Antibody Fv design against a DUF4936 family protein

The starting design is an antibody Fv that sits across a helix, a loop and neighbouring strands of a DUF4936 family protein from unclassified Roseateles. All structures and binding effects here are computed estimates, and none has been measured.

Target: MSQTTETVELYVYYKLDPAQAEEARRAFDLGFAAGVRLLQRQDSGADGSGSTLLTWMEIYRGPKEAVFALEAQVAQALAPFITAARHQECFRPLMPGMPSMPLTPVEPQDFTKP

Starting design: VH: QVQLVESGPGRVKPSQTLSLTCTVSGDSISNSLILWNWIRQPAGKELEWIGRINGYERTSYNPSLKSRVTISVDRSKNEFSLTLNSVTAADTAVYFCGRQYQSEGISYWGQGTLVTVSS VL: AIQMTQSPSTLSASVGDRVTITCRASQDIMFSLAWYQQKPGKAPKLLIYDAYKLHSGVPTRFSGSGSGTEFTLTISSLQPDDFASYYCQQDFEGSTFGRGTKVEIK

The two are predicted to dock like this:
Amino acid sequence: MSQTTETVELYVYYKLDPAQAEEARRAFDLGFAAGVRLLQRQDSGADGSGSTLLTWMEIYRGPKEAVFALEAQVAQALAPFITAARHQECFRPLMPGMPSMPLTPVEPQDFTKP
Amino acid sequence: QVQLVESGPGRVKPSQTLSLTCTVSGDSISNSLILWNWIRQPAGKELEWIGRINGYERTSYNPSLKSRVTISVDRSKNEFSLTLNSVTAADTAVYFCGRQYQSEGISYWGQGTLVTVSS
Amino acid sequence: AIQMTQSPSTLSASVGDRVTITCRASQDIMFSLAWYQQKPGKAPKLLIYDAYKLHSGVPTRFSGSGSGTEFTLTISSLQPDDFASYYCQQDFEGSTFGRGTKVEIK
């Protein structure tokens, strides 16, 4: 008997000081790089925006309980370097019953269809 | 069950240093997932965020106050404190401490303490 | 610094009215916005965080929406306990409060 496990994609974003980024990155890479995608917003730290802070995004994919447990571990690991609030957005797949997908896209989707 | 209580002098003279302490019960100041905030509100005016500190003592301050403000922790007393240097009448306000879990906003507030800056 | 423009500054309403308060950020803050209620002489109470998430114990007549630069707090049917001041707070880069909206009895 097969059973579909609820899977989610969790997006976590926050600001950080560039001075802390190297240490924060090392802490992240030490334990989490294989299971969590880490991105930096392309225009972070650029002059003209009024901000010198970086914006990071973490992307988690998998069973809901495992994703939130992993996020809590990442939050604790980064707390020595970052005081910004970690904002979250949690998404469900639009096609119910599909297996968990990797964090990378499987196939391009046509998002222009009516 | 979590409670925050501000304490400190009600009056501070101009050019002196304002010092306040927030005593925390029902949670640990060392909790790494919590941001400990200071906020103030002059009479009849809007709220102003002063800054925050986490359990690893990393701080973030309002840029308009950064040159004058320090936030610190005392783990042995389970407290965090605010120091504001070189005060003027513009620093007269009700001061609140606040507990924030991650992005969930400030869900626990102290009752507030009025600090008057006057001669 | 990110500025928050909150409107209206004062709103007169009757019990049962639908009330809408808006907040505009000077730059994209994604969903990093909270809403608070404050009554005279009291500390603020958290209503909404992350733009739309209802804080525990807050009545369901309160709802939040928006993202980016435009955000709305809605009270679907105003109750006597809802006459108060309301503040938005961005928490994306440092933190900034709006100037507040006072909801008064008509």
């Amino acid at each position: 008997m097969s059973q579909t496990t609820e899977t989610v994609e969790l997006y976590v974003y926050y600001k950080l000081d560039p001075a802390q980024a190297e240490e924060a990155r090392r802490a992240f890479d030490l334990g989490f790089a294989a299971g969590v995608r880490l991105l930096q917003r392309q225009d972070s730290g650029a002059d003209g925006s009024g901000s010198t802070l970086l914006t990071w995004m973490e992307i988690y994919r998998g069973p809901k309980e495992a994703v939130f447990a992993l996020e809590a571990q990442v939050a604790q690991a980064l707390a020595p370097f970052i005081t910004a609030a970690r904002h979250q957005e949690c998404f469900r797949p639009l096609m119910p019953g599909m297996p968990s997908m990797p964090l990378t896209p499987v196939e391009p989707q046509d998002f222009t269809k009516p | 069950q979590v409670q925050l209580v501000e304490s400190g002098p009600g009056r501070v003279k101009p050019s002196q240093t304002l010092s306040l302490t927030c005593t925390v019960s029902g949670d640990s100041i060392s909790n790494s997932l919590i941001l400990w905030n200071w906020i103030r509100q002059p009479a009849g005016k809007e709220l102003e965020w002063i800054g925050r500190i986490n359990g690893y003592e990393r701080t973030s301050y309002n840029p308009s106050l950064k040159s004058r403000v320090t936030i610190s922790v005392d783990r042995s007393k389970n407290e965090f404190s605010l120091t504001l240097n070189s005060v003027t009448a513009a620093d007269t306000a009700v001061y609140f401490c606040g507990r924030q879990y991650q992005s969930e906003g400030i869900s626990y507030w102290g009752q507030g303490t009025l600090v008057t800056v006057s001669s | 610094a990110i500025q928050m423009t909150q409107s209206p500054s004062t709103l007169s309403a009757s019990v049962g009215d639908r009330v809408t308060i808006t907040c505009r950020a000077s730059q994209d803050i994604m969903f990093s916005l909270a809403w608070y209620q404050q009554k005279p002489g009291k500390a603020p109470k958290l209503l909404i965080y992350d733009a739309y998430k209802l804080h525990s114990g807050v009545p369901t007549r309160f709802s939040g929406s928006g993202s980016g630069t435009e955000f709305t707090l809605t009270i679907s049917s105003l109750q006597p306990d809802d006459f108060a001041s309301y503040y938005c707070q961005q928490d994306f880069e440092g933190s900034t409060f709006g100037r507040g909206t006072k909801v008064e009895i008509k």

Binder residues carry H: (heavy chain) or L: (light chain), and unprefixed residues are the target's. Numbering is sequential along each chain. CDR-H1 and CDR-H2 cover the helix around Ala75–Ala79 and the loop after it, while CDR-H3 reaches Arg86 and His87. The light chain lies over the strands bearing Tyr13, Lys15, His87 and Glu89. Each step is compared with the running best, initially this design.

1. With H:N54H and H:Y56W in CDR-H2, the Fv is predicted to bind worse. H:Asn54 hydrogen-bonds to the backbone of Ala79 and Ile82, whereas histidine keeps only the Ala79 bond. Tryptophan rests on Ala79 and Pro80 as tyrosine did, and the distant L:Glu93–Lys15 salt bridge disappears. Either swap could be responsible, and both are dropped.

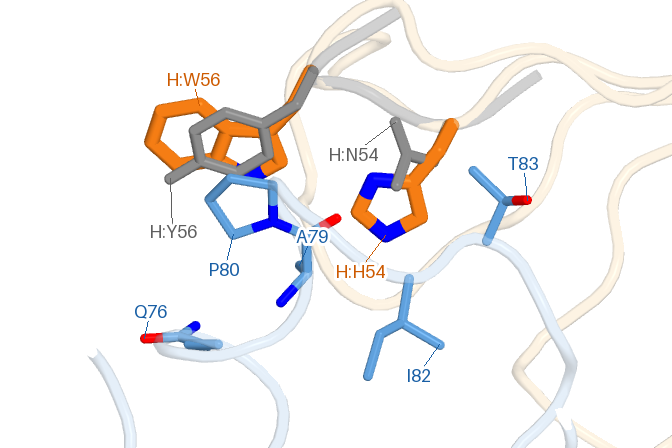
H:N54H and H:Y56W near Ala79, Pro80 and Ile82, with old side chains gray, new ones orange and target residues blue. Each close-up shows one of several predicted models, with close polar atoms joined by dashes; the discussion ignores those that don't recur across predictions.

2. H:R52K in CDR-H2 and L:F92L in CDR-L3 leave predicted binding about the same. Lysine, like arginine, only grazes Thr83–Ala85, and leucine takes over phenylalanine's packing against Tyr13 and Lys15. Neither adds a contact, and neither is kept.

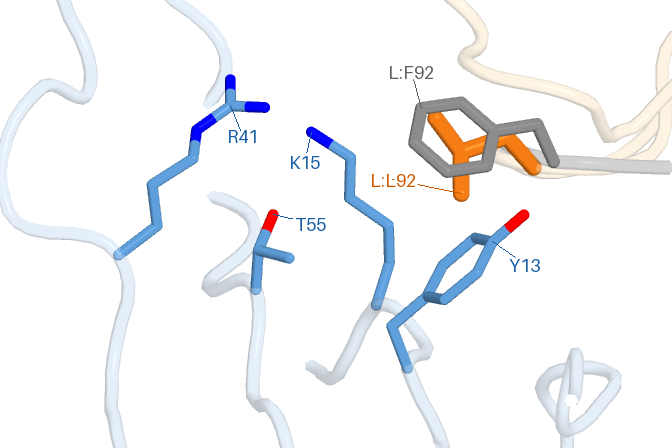
L:F92L beside Tyr13, Lys15 and Thr55.

3. The pair H:R52W and L:F92W is predicted to bind far better. H:Trp52 hydrogen-bonds to Thr83 and packs against Ala84, which arginine hardly reached. L:Trp92 retains Tyr13 and Lys15 and extends to Tyr14, Thr55 and His87. The broad indole rings probably fill space left open before, though their shares of the gain cannot be separated. This becomes the running best.

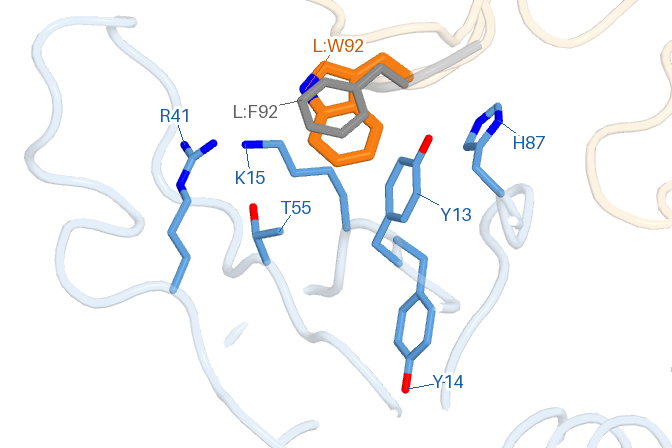
L:F92W among Tyr13, Tyr14, Lys15, Thr55 and His87.

4. Combining H:Y56F, H:R58N and L:E93W gives a design predicted to bind far worse. Phenylalanine preserves the packing on Ala79 and Pro80, but the short H:Asn58 bonds to their backbone and gives up arginine's hydrogen bond to Gln20. In CDR-L3, L:Trp93 still touches Lys15 and Leu53 but loses glutamate's salt bridge to Lys15 and bond to Ser51. These polar losses are plausible causes, and the swaps are discarded.

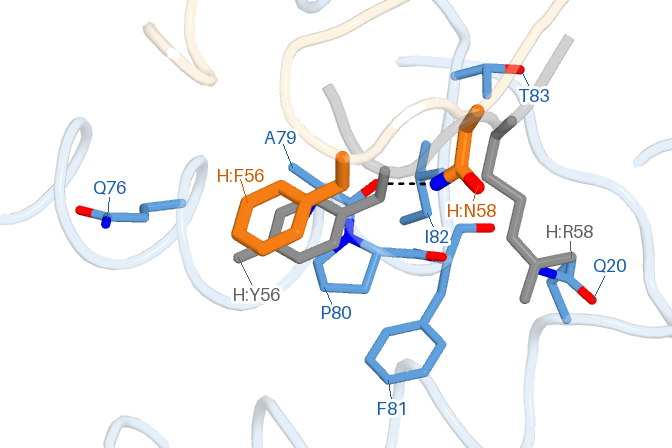
H:R58N and H:Y56F with Gln20, Ala79, Pro80 and Thr83.

5. After H:N54D and L:D50E, the Fv is predicted to bind far worse. It has no reliable pose, so only the old contacts offer clues. Aspartate lacks the amide NH₂ that lets H:Asn54 donate hydrogen bonds to backbone carbonyls, and glutamate may be too long to reproduce the bond from L:Asp50, in CDR-L2, to His87. Neither is kept.

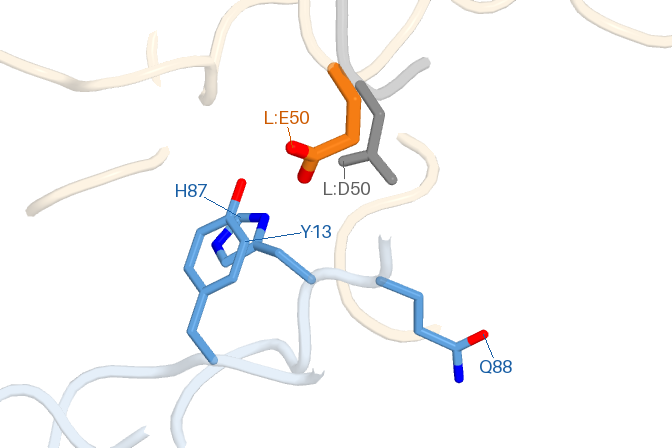
L:D50E near Tyr13, His87 and Gln88.

6. H:Q102V, in CDR-H3, is predicted to bind better. Glutamine's hydrogen bonds to Glu71 and Gln88 go, but valine still packs against Arg86 and now pairs with it backbone to backbone. Neighbouring H:Ser103 shifts from Arg86 and His87 to Gln88. Valine favors an extended backbone, which may encourage this pairing. The swap joins the running best.

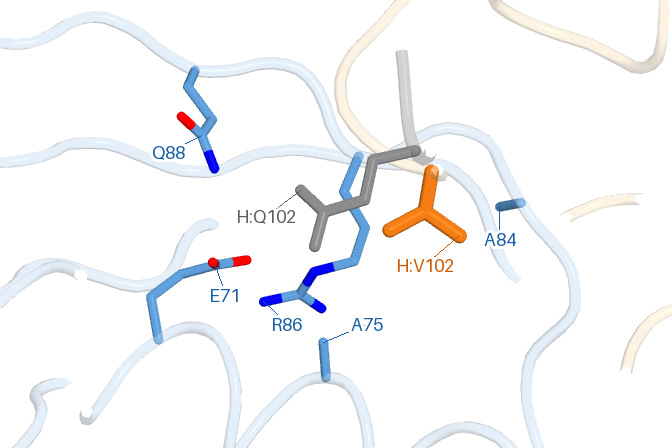
H:Q102V with Glu71, Arg86 and Gln88.

7. L:F31A, in CDR-L1, makes no real difference to predicted binding. Since step 3, L:Phe31 has only brushed Tyr13 and Glu89, and alanine does likewise. The ring appears to contribute little, and the running best is unchanged.

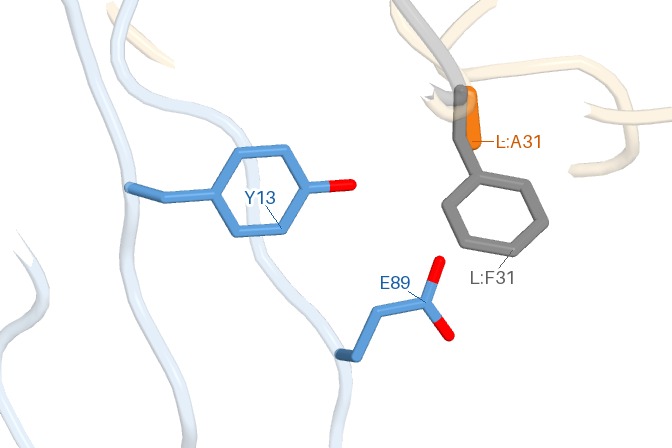
L:F31A beside Tyr13 and Glu89.

8. A design with L:D50N is predicted to bind worse. Aspartate packs against and hydrogen-bonds to His87 while also bonding to the Gln88 backbone. Asparagine keeps the Gln88 bond but exchanges His87 for Glu89. This suggests that the carboxylate is the better partner for the histidine, and aspartate stays.

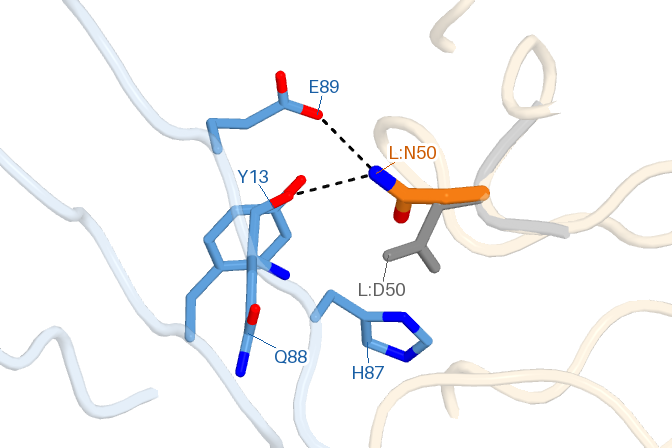
L:D50N with His87, Gln88 and Glu89.

9. With H:L33I in CDR-H1, the Fv is predicted to bind far worse. Both isomers lie against Ala75 and Gln76 on the helix, so the contacts do not explain the drop. Isoleucine branches closer to the backbone and might fit this loop less comfortably. Leucine is retained.

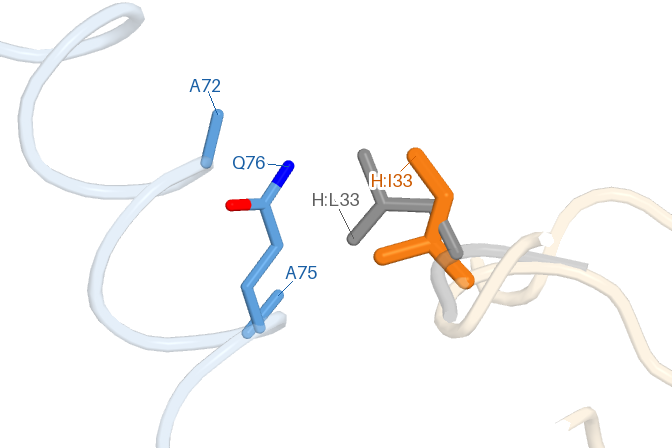
H:L33I against Ala72, Ala75 and Gln76.

10. Together, H:L35F, H:Y56L and L:D91Y are predicted to bind far worse. No dependable pose emerges. Beforehand, H:Leu35 skims Thr83–Ala85, H:Tyr56 covers Ala79 and Pro80, and L:Asp91 packs on Ala85 while its backbone bonds to His87. New aromatic rings may crowd the area around Ala85, but no single swap can be blamed. All are dropped.

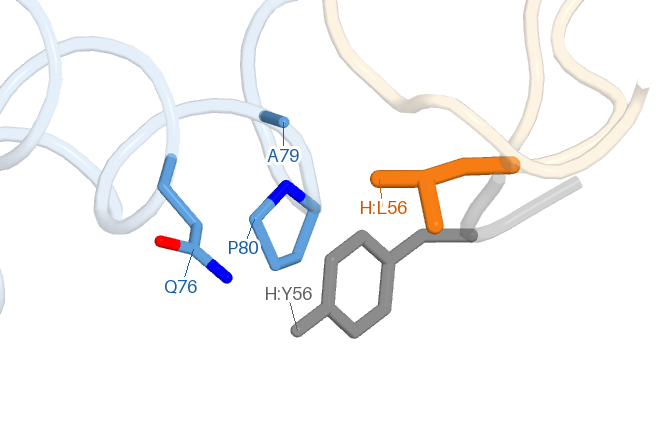
H:Y56L near Gln76, Ala79 and Pro80.

11. The combination H:Y56R, H:S60A and L:S32A is predicted to bind better. Arginine takes tyrosine's place on Ala79 and Pro80, presumably using its long aliphatic stem. H:Ala60 stays as marginal to Thr83 as serine was, and L:Ala32 packs on His87 without serine's hydrogen bond. Nearby, H:Ser32 gains Gln76, and H:Arg58 adds packing on Pro80 and a bond from its backbone to Thr83. The gain may reflect a closer heavy-chain fit, and the swaps enter the running best as a group.

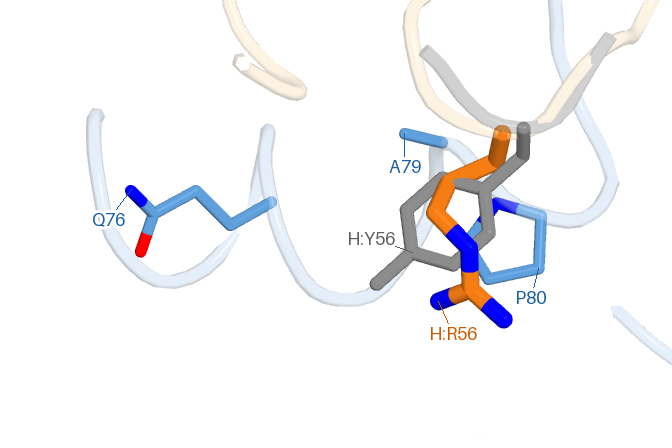
H:Y56R with Gln76, Ala79 and Pro80.

12. H:N54Y alone is predicted to bind far worse. Tyrosine packs against Ala79, Ile82 and Thr83 but makes neither of asparagine's backbone hydrogen bonds. H:Arg56 also loses Ala79 and Pro80, and H:Ser32 loses Gln76, suggesting that the ring pushes its neighbours off the target. The swap is discarded.

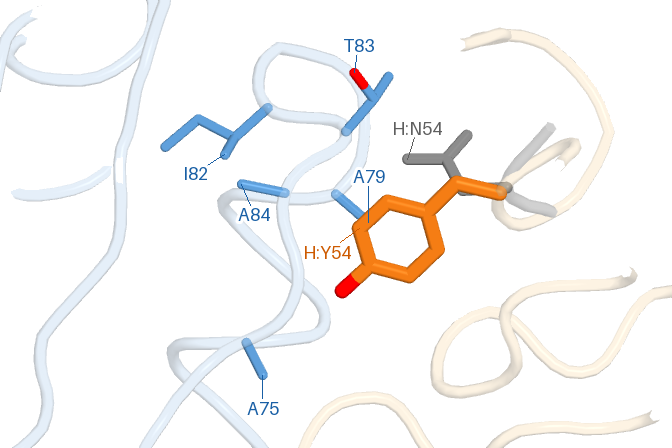
H:N54Y among Ala79, Ile82 and Thr83.

13. Introducing H:Q100F, L:A32E and L:D91V yields an Fv predicted to bind far worse. Its placement is uncertain. In the running best, H:Gln100 of CDR-H3 scarcely meets Ala85, L:Ala32 lies against His87, and L:Asp91 contacts both. Added bulk or a buried charge could disturb this patch, but the causes cannot be separated. None is kept.

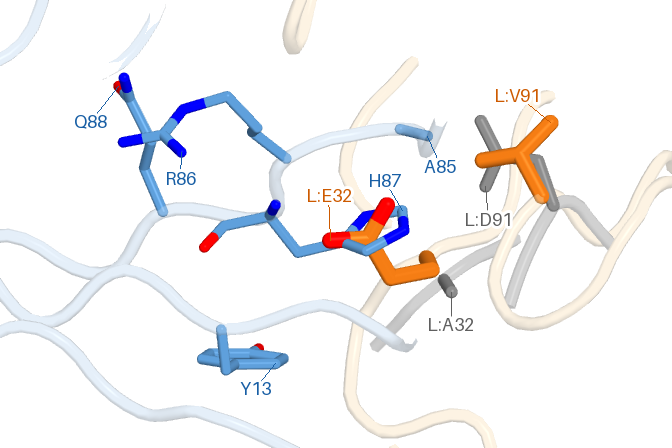
L:A32E and L:D91V near Ala85 and His87, with the variant laid onto the earlier design's pose.

14. H:N54Y with L:D91E is predicted to bind far worse. The model finds no trustworthy pose. Tyrosine again replaces the amide that bonds to Ala79 and Ile82, which was enough for a large drop in step 12. The effect of a longer acid beside Ala85 and His87 therefore remains unknown, and both swaps are dropped.

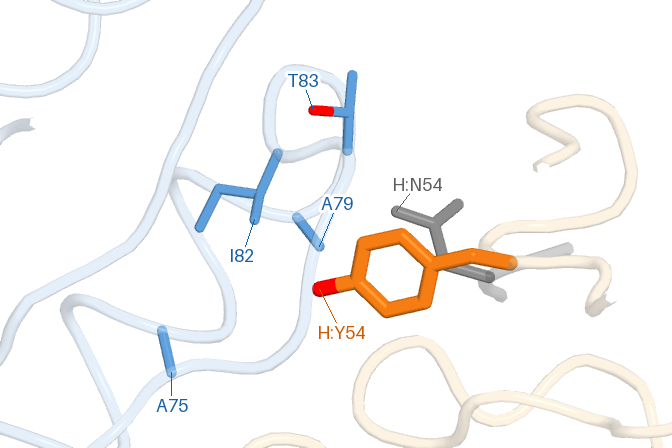
H:N54Y near Ala75, Ala79, Ile82 and Thr83.

15. Carrying H:N54L, the design is predicted to bind far worse. It cannot be placed with confidence. Leucine is close to asparagine in size, but its side chain cannot hydrogen-bond to the Ala79 and Ile82 backbone. Polarity thus seems to matter here as well as size, and asparagine stays.

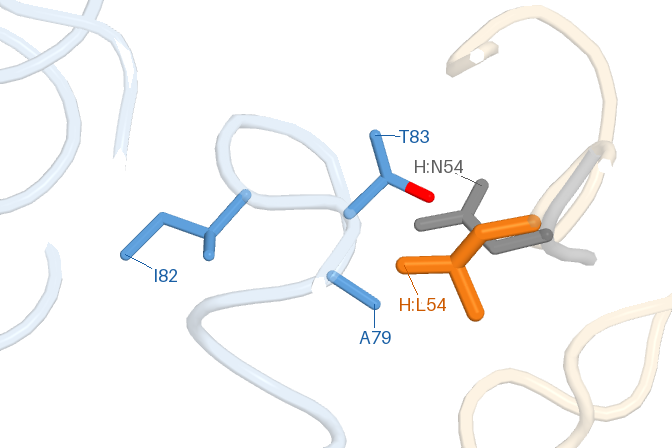
H:N54L near Ala79, Ile82 and Thr83, with the variant laid onto the earlier design's pose.

16. The set H:V102E, H:S103Q and L:W92V is predicted to bind far worse. No convincing pose is found. Valine is too small to span the surface that L:Trp92 covers from Tyr13 to His87, and the longer CDR-H3 side chains may upset the contacts with Arg86 and Gln88. Any of these could contribute, and none is carried forward.

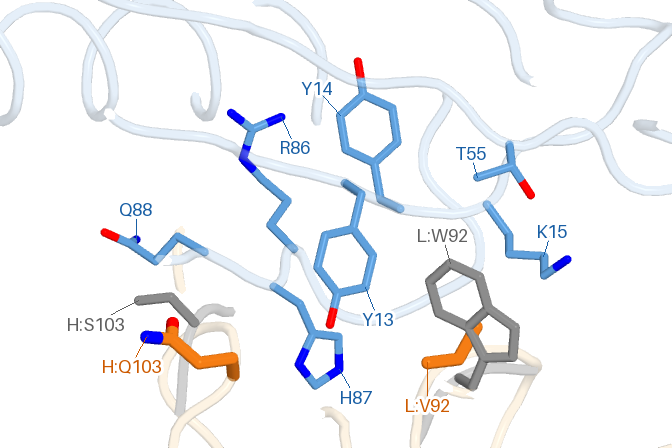
L:W92V and H:S103Q with Tyr13, Lys15, His87 and Gln88.

17. With H:W52R and H:N54Q, the Fv is predicted to bind worse. Arginine touches Thr83 but lacks tryptophan's hydrogen bond to it and packing on Ala84. Glutamine keeps an amide, yet merely rests against Ala79 and Thr83, perhaps because it is too long for the backbone bonds. The contacts do not explain why the drop is milder than with H:N54Y alone. Both swaps are discarded.

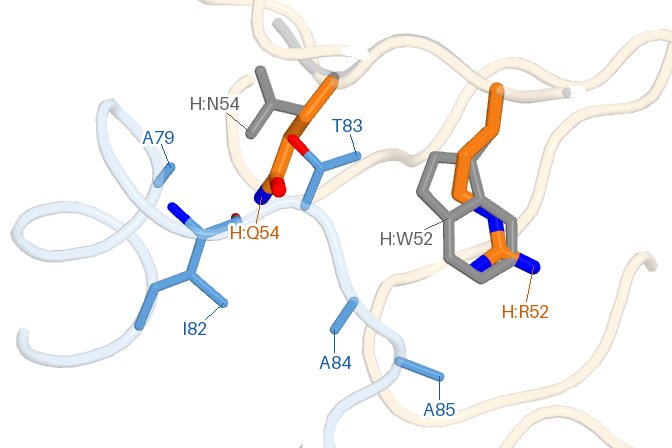
H:N54Q and H:W52R with Ala79, Ile82, Thr83 and Ala84.

The best design overall comes from step 11 and carries H:R52W, H:Y56R, H:S60A, H:Q102V, L:S32A and L:F92W. It is predicted to bind far better than the start, with a confidently modelled interface.

Final design: VH: QVQLVESGPGRVKPSQTLSLTCTVSGDSISNSLILWNWIRQPAGKELEWIGWINGRERTAYNPSLKSRVTISVDRSKNEFSLTLNSVTAADTAVYFCGRQYVSEGISYWGQGTLVTVSS VL: AIQMTQSPSTLSASVGDRVTITCRASQDIMFALAWYQQKPGKAPKLLIYDAYKLHSGVPTRFSGSGSGTEFTLTISSLQPDDFASYYCQQDWEGSTFGRGTKVEIK

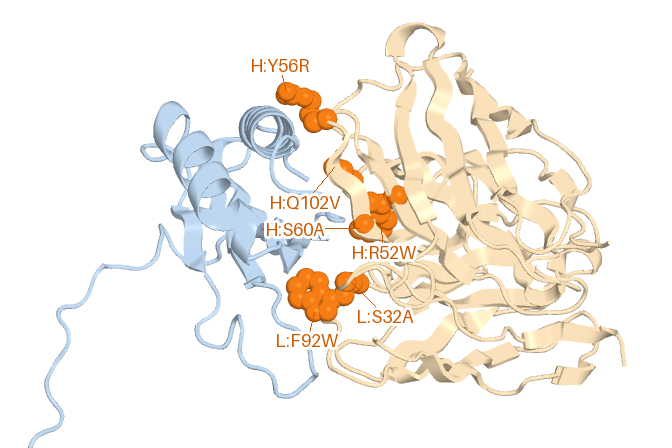
The final complex, with the target pale blue, the binder pale orange and side chains that differ from the start as orange spheres.

Against this target, the predictions favor broad aromatic packing alongside precisely placed polar groups. Tryptophans work well as a pair, with H:Trp52 at Thr83 and Ala84 and L:Trp92 across Tyr13–Lys15, Thr55 and His87. The exposed backbone of Ala79 and Ile82 suits the short amide of H:Asn54, and the helix prefers H:Leu33 to isoleucine. H:Val102 suits backbone pairing with Arg86, while His87 favors the acidic L:Asp50 and accepts the small L:Ala32. The long H:Arg58 at Gln20 and the acidic L:Glu93 at Lys15 look worth keeping, as does L:Asp91, though each was changed only alongside other swaps.

There is more freedom at L:Phe31, which can lose its ring, and at heavy position 56, where tyrosine and arginine both pack on Ala79 and Pro80. The predictions argue against replacing H:Asn54, especially with a hydrophobic or aromatic residue, and against neutralizing L:Asp50. More tentatively, they discourage added bulk around Ala85 and His87 from light positions 32 and 91.